The starting design was a nanobody that lay across the helices of a globin-sensor domain-containing protein from Bdelloidea, touching it with all three CDR loops and part of the framework.

Target sequence: MANHIEKRLLNTNVRYRFDYIAKFLNFTVDDIAVLNNFAKIAHPHIQTLVEVIYHKLFEYDITKEYFIKQNFVFKGVKTTDNNQLTLQSEQMLFRIDSIRKYLYRILRQHIWNDAFLQYLSTIGKMHTNLAGAHSIDIDYIHINAMLGYLQHTFIEIILSSEELDDAMKKTTLLALNKLFWIQNDFFSMHYIVTPHDGN

Starting nanobody: QVQLVESGGGLVQAGGSLRLSCTASGRGVSIANMAWFRQAPGKEREFLATVLWDTGVAYYMDSVKGRFTISRDKGKNTVYLQMDSLKPEDTAVYYCTAYLSDDPTYKYWGQGTQVTVSS

The predicted pose of the binder on its target:
């Protein structure tokens, strides 16, 4: 007999949605513990990895323009105190710091309580036009690419680690894969916006 | 405190090679990663490559991928940039940077070393 899942609650209740996906992926407290151990290994590198990602976004005109359009202004912003350096530096530092904190928190979070799940949903919503004036309104293709690149960089760190034996490398890679698909859901859930279109 | 000292810059003909070095010194230094930037005349500072200290994993920008190789020697607290197939547009001041493990959000900068590629 198949377990019952209430379709309405998948789209209206973050805890219910997460519990379904976590069960499907077999994402458990053991995976969380493995990720928490990996967080220690990753922590000294997260700042640099976020900087690499931002430099990569600047290599393409289509992604660079989000810094100009959506309150990410690095050049041409006038300030009363400094020609452009402090405001561009502040905005850039704020974004790097925010992503660094997010990445460290998803690895380090010990208990995935309702407040944490709401935090993850809020981060995802802020990247769509659904958050109104607070939104960044980035097309999902770029979110998908960034999540893939982030996972790639963490895979490289795991495989190259001298602190993890082969068994722990395998266990950590499996937990990381589940983690990033869960993060992907927290972003993509906000891109499916109209119930009239079959969602 | 950490001090970063670059060396190995100079004049080279197009198609040539140079190897830059940067040594981190200071009391109780624990490096998290080191990186190379460059700044050409009239241009903004450009990130080139970084290496994670504990693993040796490296990341490169497209402009230098395949021509430049970053590496480190943990015993000497030294990062290297091997630059091959040099072009006149590689002419710049090259800067070494580091993040330390105890404060991985504060970036240290070297003074820079000049690389000039003639055609």
């Amino acid at each position: 007999m198949a377990n019952h899942i209430e379709k309405r609650l998948l789209n209206t209740n973050v805890r219910y949605r997460f519990d379904y996906i976590a069960k499907f992926l077999n994402f458990t407290v053991d995976d969380i513990a493995v990720l928490n151990n990996f967080a220690k290994i990753a922590h000294p590198h997260i700042q640099t990895l976020v900087e690499v990602i931002y430099h990569k976004l600047f290599e393409y005109d289509i992604t660079k323009e989000y810094f100009i359009k959506q309150n990410f202004v690095f050049k041409g912003v006038k300030t009363t105190d400094n020609n452009q350096l402090t405001l561009q530096s502040e905005q850039m530092l704020f974004r790097i710091d925010s992503i660094r904190k997010y990445l460290y928190r998803i690895l380090r979070q010990h208990i995935w309580n309702d407040a944490f799940l709401q935090y993850l949903s809020t981060i995802g919503k802020m990247h769509t036009n659904l958050a109104g004036a607070h939104s960044i309104d980035i097309d999902y293709i770029h979110i998908n690419a960034m999540l893939g690149y982030l996972q790639h960089t963490f895979i490289e760190i795991i495989l190259s680690s001298e602190e993890l034996d082969d068994a722990m490398k395998k266990t950590t890679l499996l937990a990381l894969n589940k983690l990033f698909w869960i993060q992907n859901d927290f972003f993509s859930m906000h891109y499916i916006v109209t119930p009239h279109d079959g969602n | 405190q950490v001090q970063l000292v670059e060396s190995g810059g100079g004049l080279v003909q197009a198609g040539g090679s140079l190897r830059l070095s940067c040594t981190a010194s200071g009391r109780g230094v624990s490096i998290a990663n080191m990186a190379w930037f460059r700044q050409a005349p009239g241009k903004e500072r450009e990130f080139l490559a970084t290496v994670l200290w504990d693993t040796g994993v490296a990341y490169y920008m497209d402009s230098v991928k395949g021509r430049f190789t970053i590496s480190r020697d943990k015993g000497k607290n030294t990062v290297y940039l091997q630059m091959d197939s040099l072009k006149p547009e590689d002419t710049a001041v090259y800067y070494c940077t580091a993040y330390l493990s105890d404060d991985p959000t504060y970036k240290y900068w070297g003074q820079g070393t000049q690389v000039t590629v003639s055609s």

CDR1 sat by the target's Pro44 and Thr48, CDR2 reached from His45 across to Ser160, and CDR3 met Pro44, Gln47, Glu51 and Arg100. Numbering runs sequentially along each chain, with no antibody scheme. All structures here were computed, so every effect on binding is a prediction rather than a measurement.

## Step 1: Positions 52, 59 and 99

The binder's leucine 52 went to histidine, tyrosine 59 to glutamine and tyrosine 99 to leucine. On the target, Leu52 had touched His45 and Ile157; Tyr59 had rested on Leu49, Val52 and Thr153; and Tyr99 had met Gln47 and hydrogen-bonded to Glu51. Predicted affinity was far lower. No reliable pose emerged, perhaps because several packing surfaces changed at once.

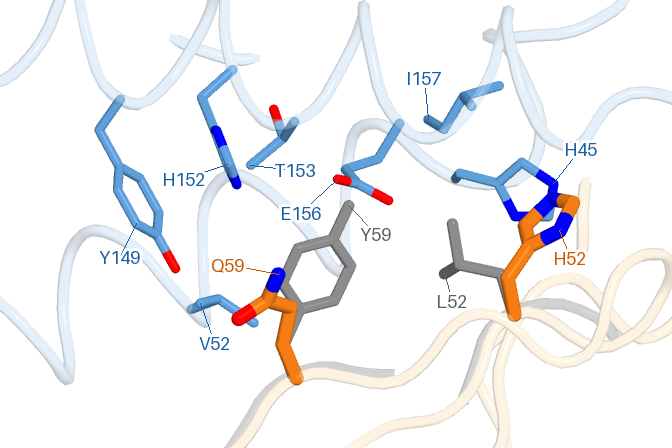
Tyrosine 59 to glutamine and leucine 52 to histidine, overlaid on the earlier pose, with old side chains gray, new ones orange and target residues, including His45, Val52 and Ile157, blue. Only one of the repeated predictions is pictured each time, with dashes for its possible hydrogen bonds; the text counts only contacts that most of the models share.

## Step 2: Positions 55, 59 and 99

Threonine 55, which touched target Ser160, went to serine, while the same two interface tyrosines changed again: 59 to glutamate and 99 to phenylalanine. This was predicted to be very damaging. The binder's placement was uncertain, but a charge beside the target's nonpolar Leu49 and Val52 could be costly, and phenylalanine lacks tyrosine's hydrogen-bonding hydroxyl.

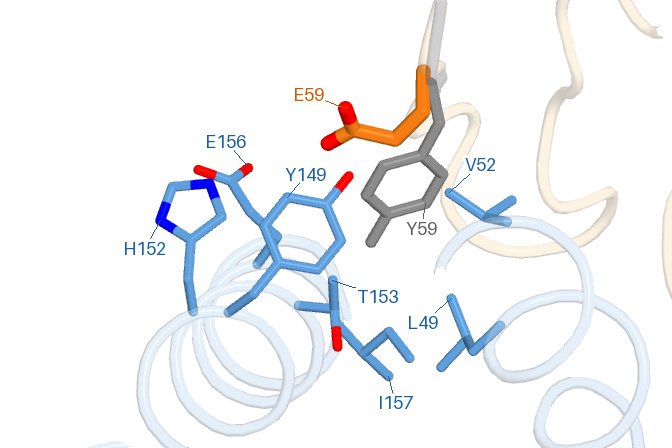
Tyrosine 59 to glutamate, overlaid on the earlier pose near target Leu49, Val52 and Glu156.

## Step 3: Position 33

Asparagine 33, hydrogen-bonded to target Thr48, was changed to aspartate. Predicted affinity was higher, making this the best design so far. Asp33 kept that bond and added one to target His45. The carboxylate probably offered histidine a better partner without needing more room.

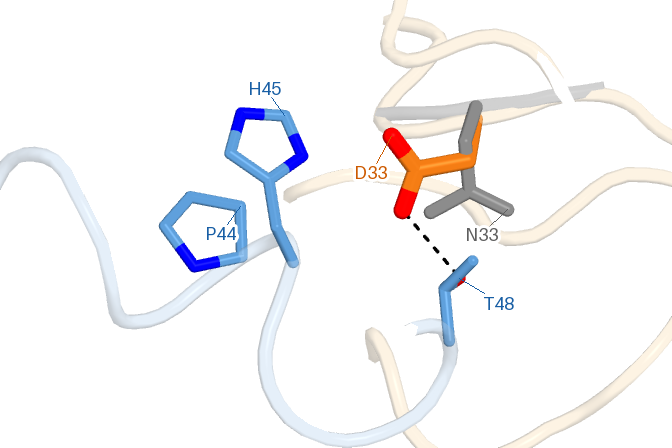
Asparagine 33 to aspartate beside target Pro44, His45 and Thr48.

## Step 4: Positions 55, 57 and 99

Threonine 55 and valine 57, which touched target Ser160 and Glu156 respectively, both went to methionine, and tyrosine 99, the partner of target Glu51, to glutamate. The variant was expected to be a much weaker binder. It had no dependable pose, though repulsion between the new glutamate and Glu51 was a plausible contributor.

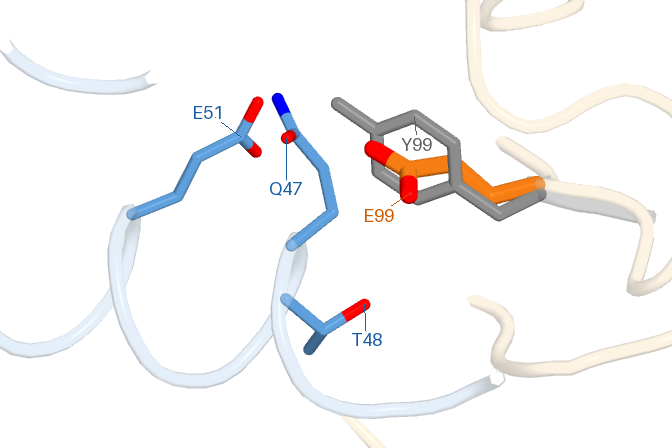
Tyrosine 99 to glutamate, overlaid on the earlier pose near target Gln47, Thr48 and Glu51.

## Step 5: Position 52

Leucine 52, lying against target His45 and Ile157, was changed to phenylalanine. Predicted affinity was lower. The ring additionally reached target Thr48 and Leu49, but binder Asp33 lost its hold on His45 and Tyr59 its contact with Leu49. The larger side chain seemed to crowd its neighbors.

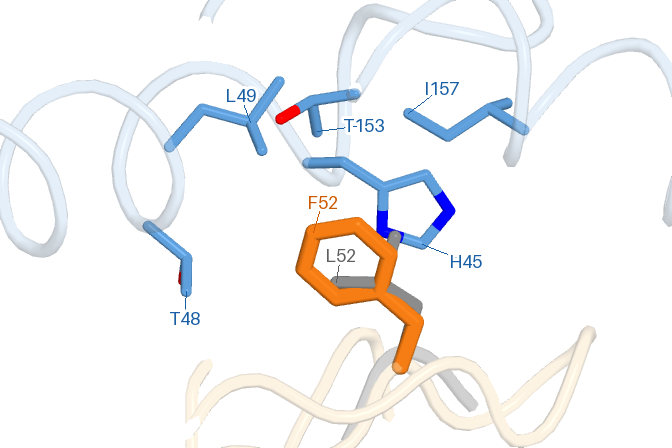
Leucine 52 to phenylalanine among target His45, Thr48, Leu49 and Ile157.

## Step 6: Positions 33, 59 and 99

Aspartate 33 went to tryptophan, tyrosine 59 to asparagine and tyrosine 99 to threonine. Together, the old residues had lined the target helix from His45 to Val52. The combination was predicted to be severely damaging, and its pose was unresolved. Adding bulk at a small polar site while removing two rings may have spoiled the fit.

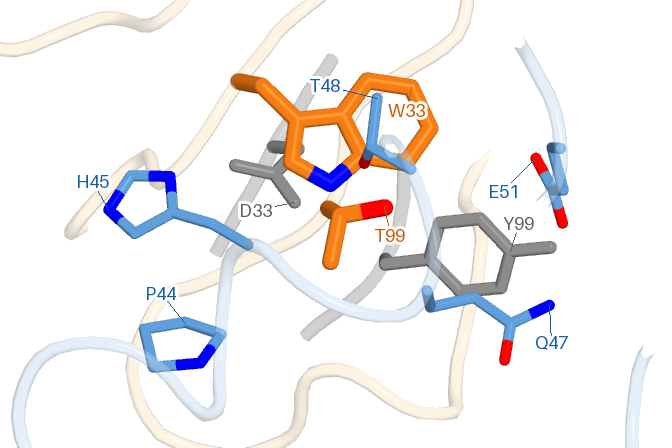
Aspartate 33 to tryptophan and tyrosine 99 to threonine near target His45, Thr48 and Glu51.

## Step 7: Positions 33, 57 and 101

Aspartate 33, bonded to target His45 and Thr48, returned to asparagine. Valine 57, against target Glu156, went to threonine, and serine 101, with no lasting contact, to glutamate. Predicted affinity was much lower, with no trustworthy pose. Undoing step 3 probably contributed, but the three effects could not be separated.

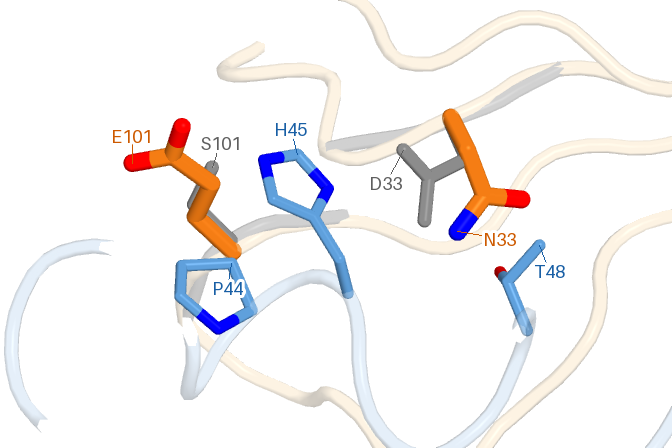
Aspartate 33 to asparagine and serine 101 to glutamate, overlaid on the earlier pose with target Pro44, His45 and Thr48.

## Step 8: Positions 54, 104 and 106

Aspartate 54 went to serine, proline 104 to leucine and tyrosine 106 to lysine. Asp54 had hydrogen-bonded to target His45, Pro104 had touched target Pro44, and Tyr106 had no regular partner. The result was expected to be a stronger binder, and all three replacements were carried forward.

Ser54 kept the bond, Leu104 covered target His43 as well as Pro44, and Lys106 stayed unengaged. Binder Leu52 also gained target Thr48, while Thr105 lost Arg100. Leucine's longer reach at 104 may have helped, though it was not tested alone.

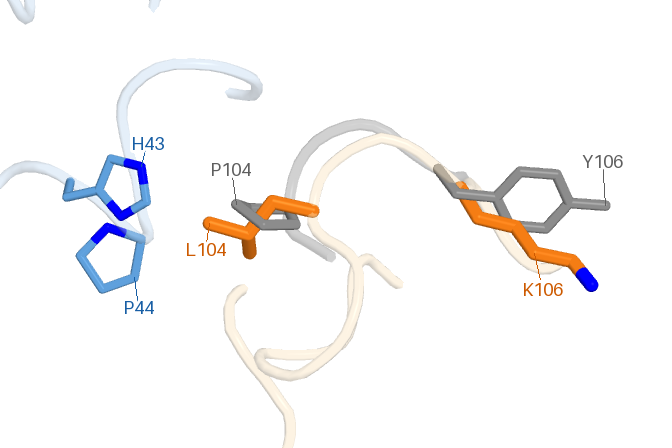
Proline 104 to leucine and tyrosine 106 to lysine, with target His43 and Pro44.

## Step 9: Position 55

Threonine 55, resting on target Ser160, was changed to glycine. The replacement was predicted to be tolerated, but brought no clear gain and was not kept. Glycine only grazed Ser160, suggesting that threonine's contact had been worth little.

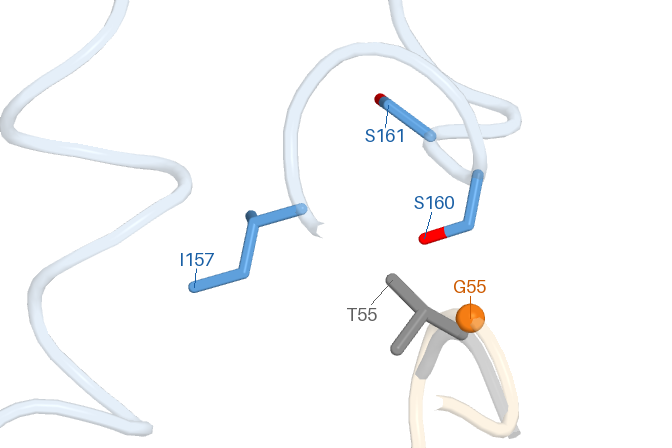
Threonine 55 to glycine near target Ile157, Ser160 and Ser161.

## Step 10: Position 52

Leucine 52, now touching target His45, Thr48 and Ile157, went to serine. Predicted affinity was far lower, and the binder could not be placed reliably. A small polar side chain presumably failed to cover the surface that leucine had buried.

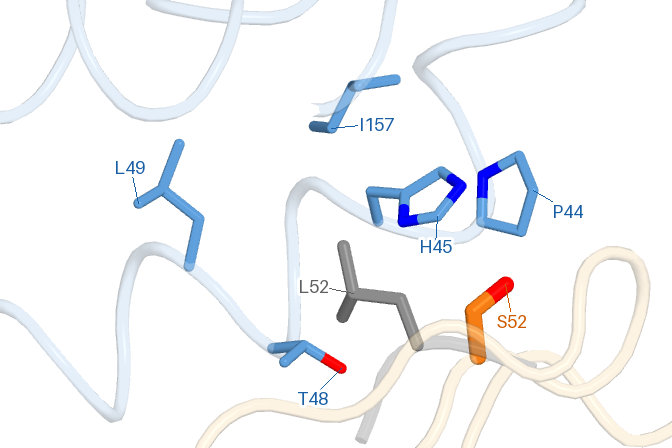
Leucine 52 to serine among target His45, Thr48, Leu49 and Ile157.

## Step 11: Position 101

Serine 101, which had no consistent target contact, was changed to glutamate alone. Predicted affinity was about the same, and serine stayed. Glutamate found no partner either. Although the surrounding design had changed, this hinted that the other replacements mattered more in step 7.

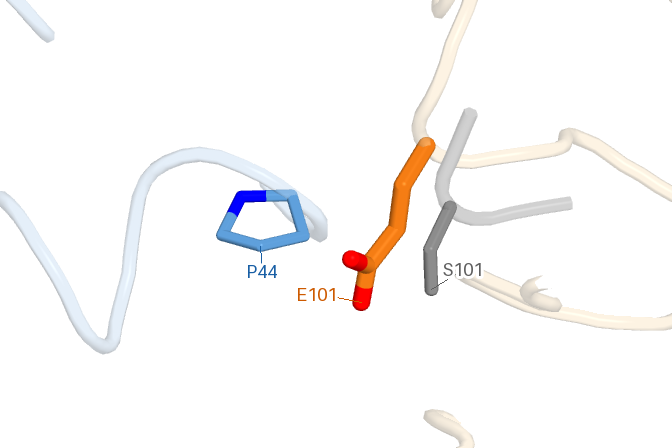
Serine 101 to glutamate, with target Pro44.

## Step 12: Positions 52, 59 and 99

Leucine 52 went to glutamine, tyrosine 59 to alanine and tyrosine 99 to glycine. All three had pressed against the target, with the tyrosines hydrogen-bonding to its Glu156 and Glu51, respectively. This was expected to be a far weaker binder. No convincing pose remained, probably because so much nonpolar surface disappeared along with both hydroxyls.

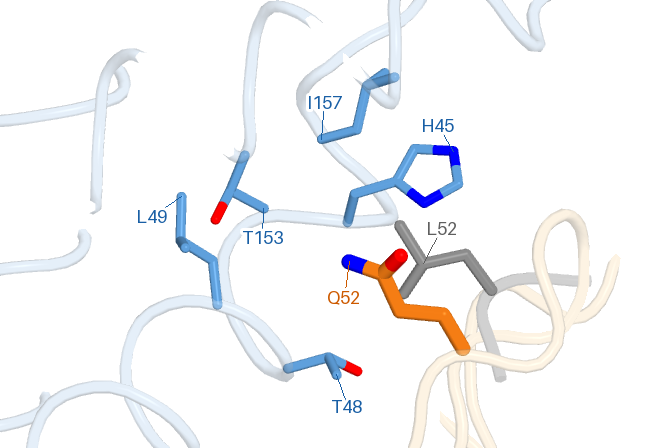
Leucine 52 to glutamine near target His45, Thr48 and Ile157.

## Step 13: Positions 32, 33 and 107

Alanine 32 went to threonine, aspartate 33 to leucine and lysine 107 to histidine. On the target, Ala32 had brushed Pro44 and His45, Asp33 had bonded to His45 and Thr48, and Lys107 had formed a salt bridge with Glu51. The set was predicted to be highly damaging. Its pose was uncertain, but leucine's side chain cannot hydrogen-bond and histidine is mostly uncharged, so lost polar pairings were a likely cause.

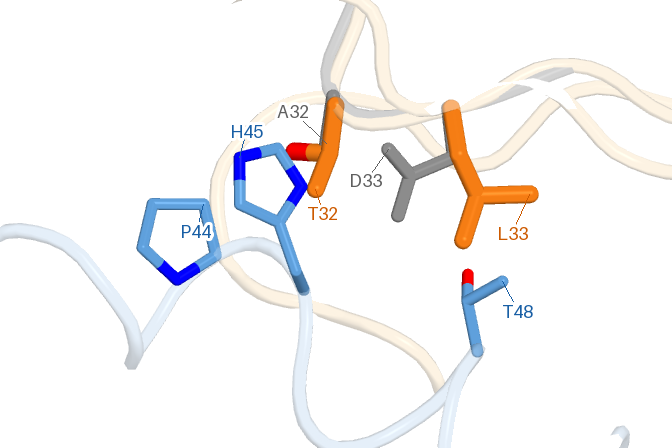
Aspartate 33 to leucine and alanine 32 to threonine, overlaid on the earlier pose near target Pro44, His45 and Thr48.

## Step 14: Positions 52, 99 and 104

Leucine 52 and tyrosine 99 both went to arginine, and leucine 104 to asparagine. Their target partners had included Ile157, Glu51 and His43, respectively. Predicted affinity was much lower than for the best design so far.

The new contacts looked attractive: Arg52 and Arg99 formed salt bridges with target Glu156 and Glu51, and Asn104 bonded to the His43 backbone. However, binder Asp33 and Ser54 both lost their bonds to target His45. The added polar contacts apparently did not repay that loss and the removal of hydrophobic side chains.

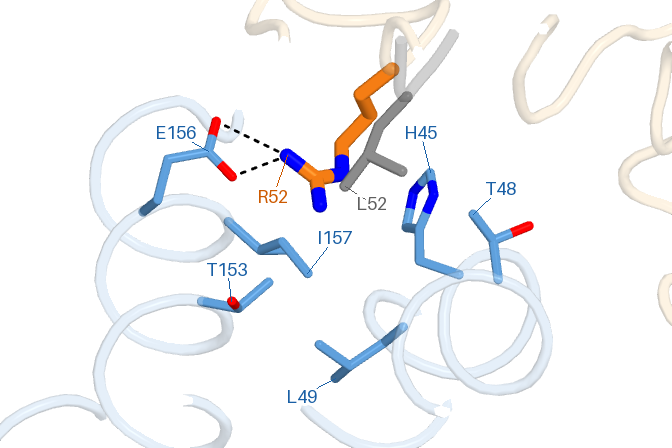
Leucine 52 to arginine near target His45, Glu156 and Ile157.

## Step 15: Positions 55, 58 and 103

Threonine 55 went to valine, alanine 58 to threonine and aspartate 103 to asparagine. Only Thr55 had consistently touched the target, at Ser160. The trio was predicted to be advantageous and was kept.

Val55 reached target Ile157, Ser160 and Ser161, while the other two remained without steady partners. Binder Thr105 regained target Arg100. Swapping a hydroxyl for a methyl near Ile157 plausibly helped, although the gain could be assigned only to the group.

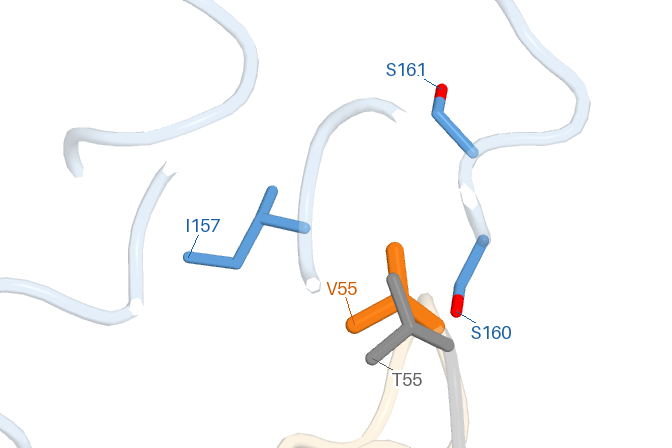
Threonine 55 to valine beside target Ile157, Ser160 and Ser161.

## Step 16: Positions 33, 103 and 104

Three residues reverted: aspartate 33 to asparagine, asparagine 103 to aspartate and leucine 104 to proline. Asp33 had bonded to target His45 and Thr48, Leu104 had covered His43 and Pro44, and Asn103 had no stable contact. Predicted affinity was far lower. Yet Asn33 kept both bonds and added one to the Pro44 backbone, and Pro104 retained leucine's partners, so the contacts did not explain the drop.

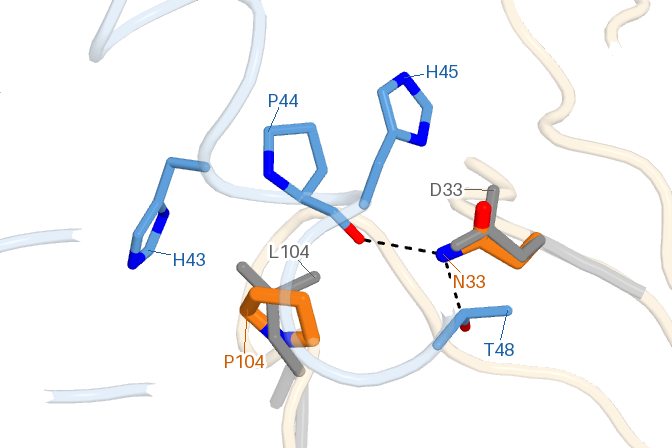
Aspartate 33 to asparagine and leucine 104 to proline near target His43, Pro44, His45 and Thr48.

## What the predictions favored

The design from step 15 was the best overall and was expected to be a much stronger binder than the start. It combined the replacements from steps 3, 8 and 15 in a confidently modeled interface.

Final nanobody: QVQLVESGGGLVQAGGSLRLSCTASGRGVSIADMAWFRQAPGKEREFLATVLWSVGVTYYMDSVKGRFTISRDKGKNTVYLQMDSLKPEDTAVYYCTAYLSDNLTKKYWGQGTQVTVSS

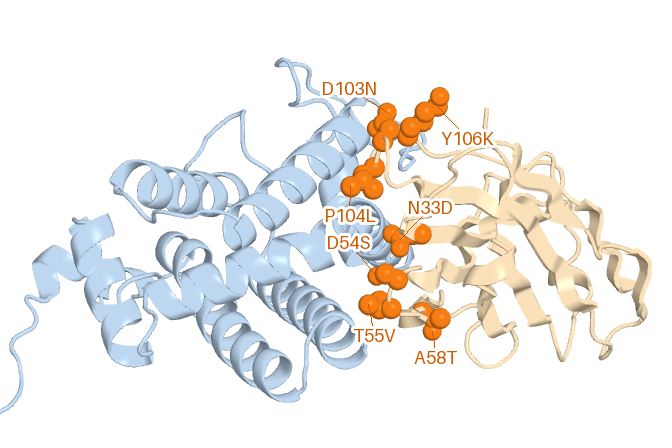
The final complex, with the target pale blue, the binder pale orange and side chains that differ from the start as orange spheres.

The predictions favored a medium-sized hydrophobic residue at binder position 52, where leucine fitted among target His45, Thr48, Leu49 and Ile157. Around it, they favored small hydrogen-bonding partners for His45: aspartate at 33, the only individually demonstrated gain, and serine or aspartate at 54. Nonpolar Val55 and Leu104 extended the packing, though each arrived with other replacements.

Binder Tyr59, spanning target Val52 and Glu156, looked worth keeping, as did Tyr99 and Lys107 at target Glu51, although these were changed only in groups. Glycine at 55 and glutamate at 101 were tolerated. The predictions argued against a bulky ring or a small polar residue at 52, replacing both interface tyrosines together, and gaining new contacts at the expense of the hydrogen bonds to target His45.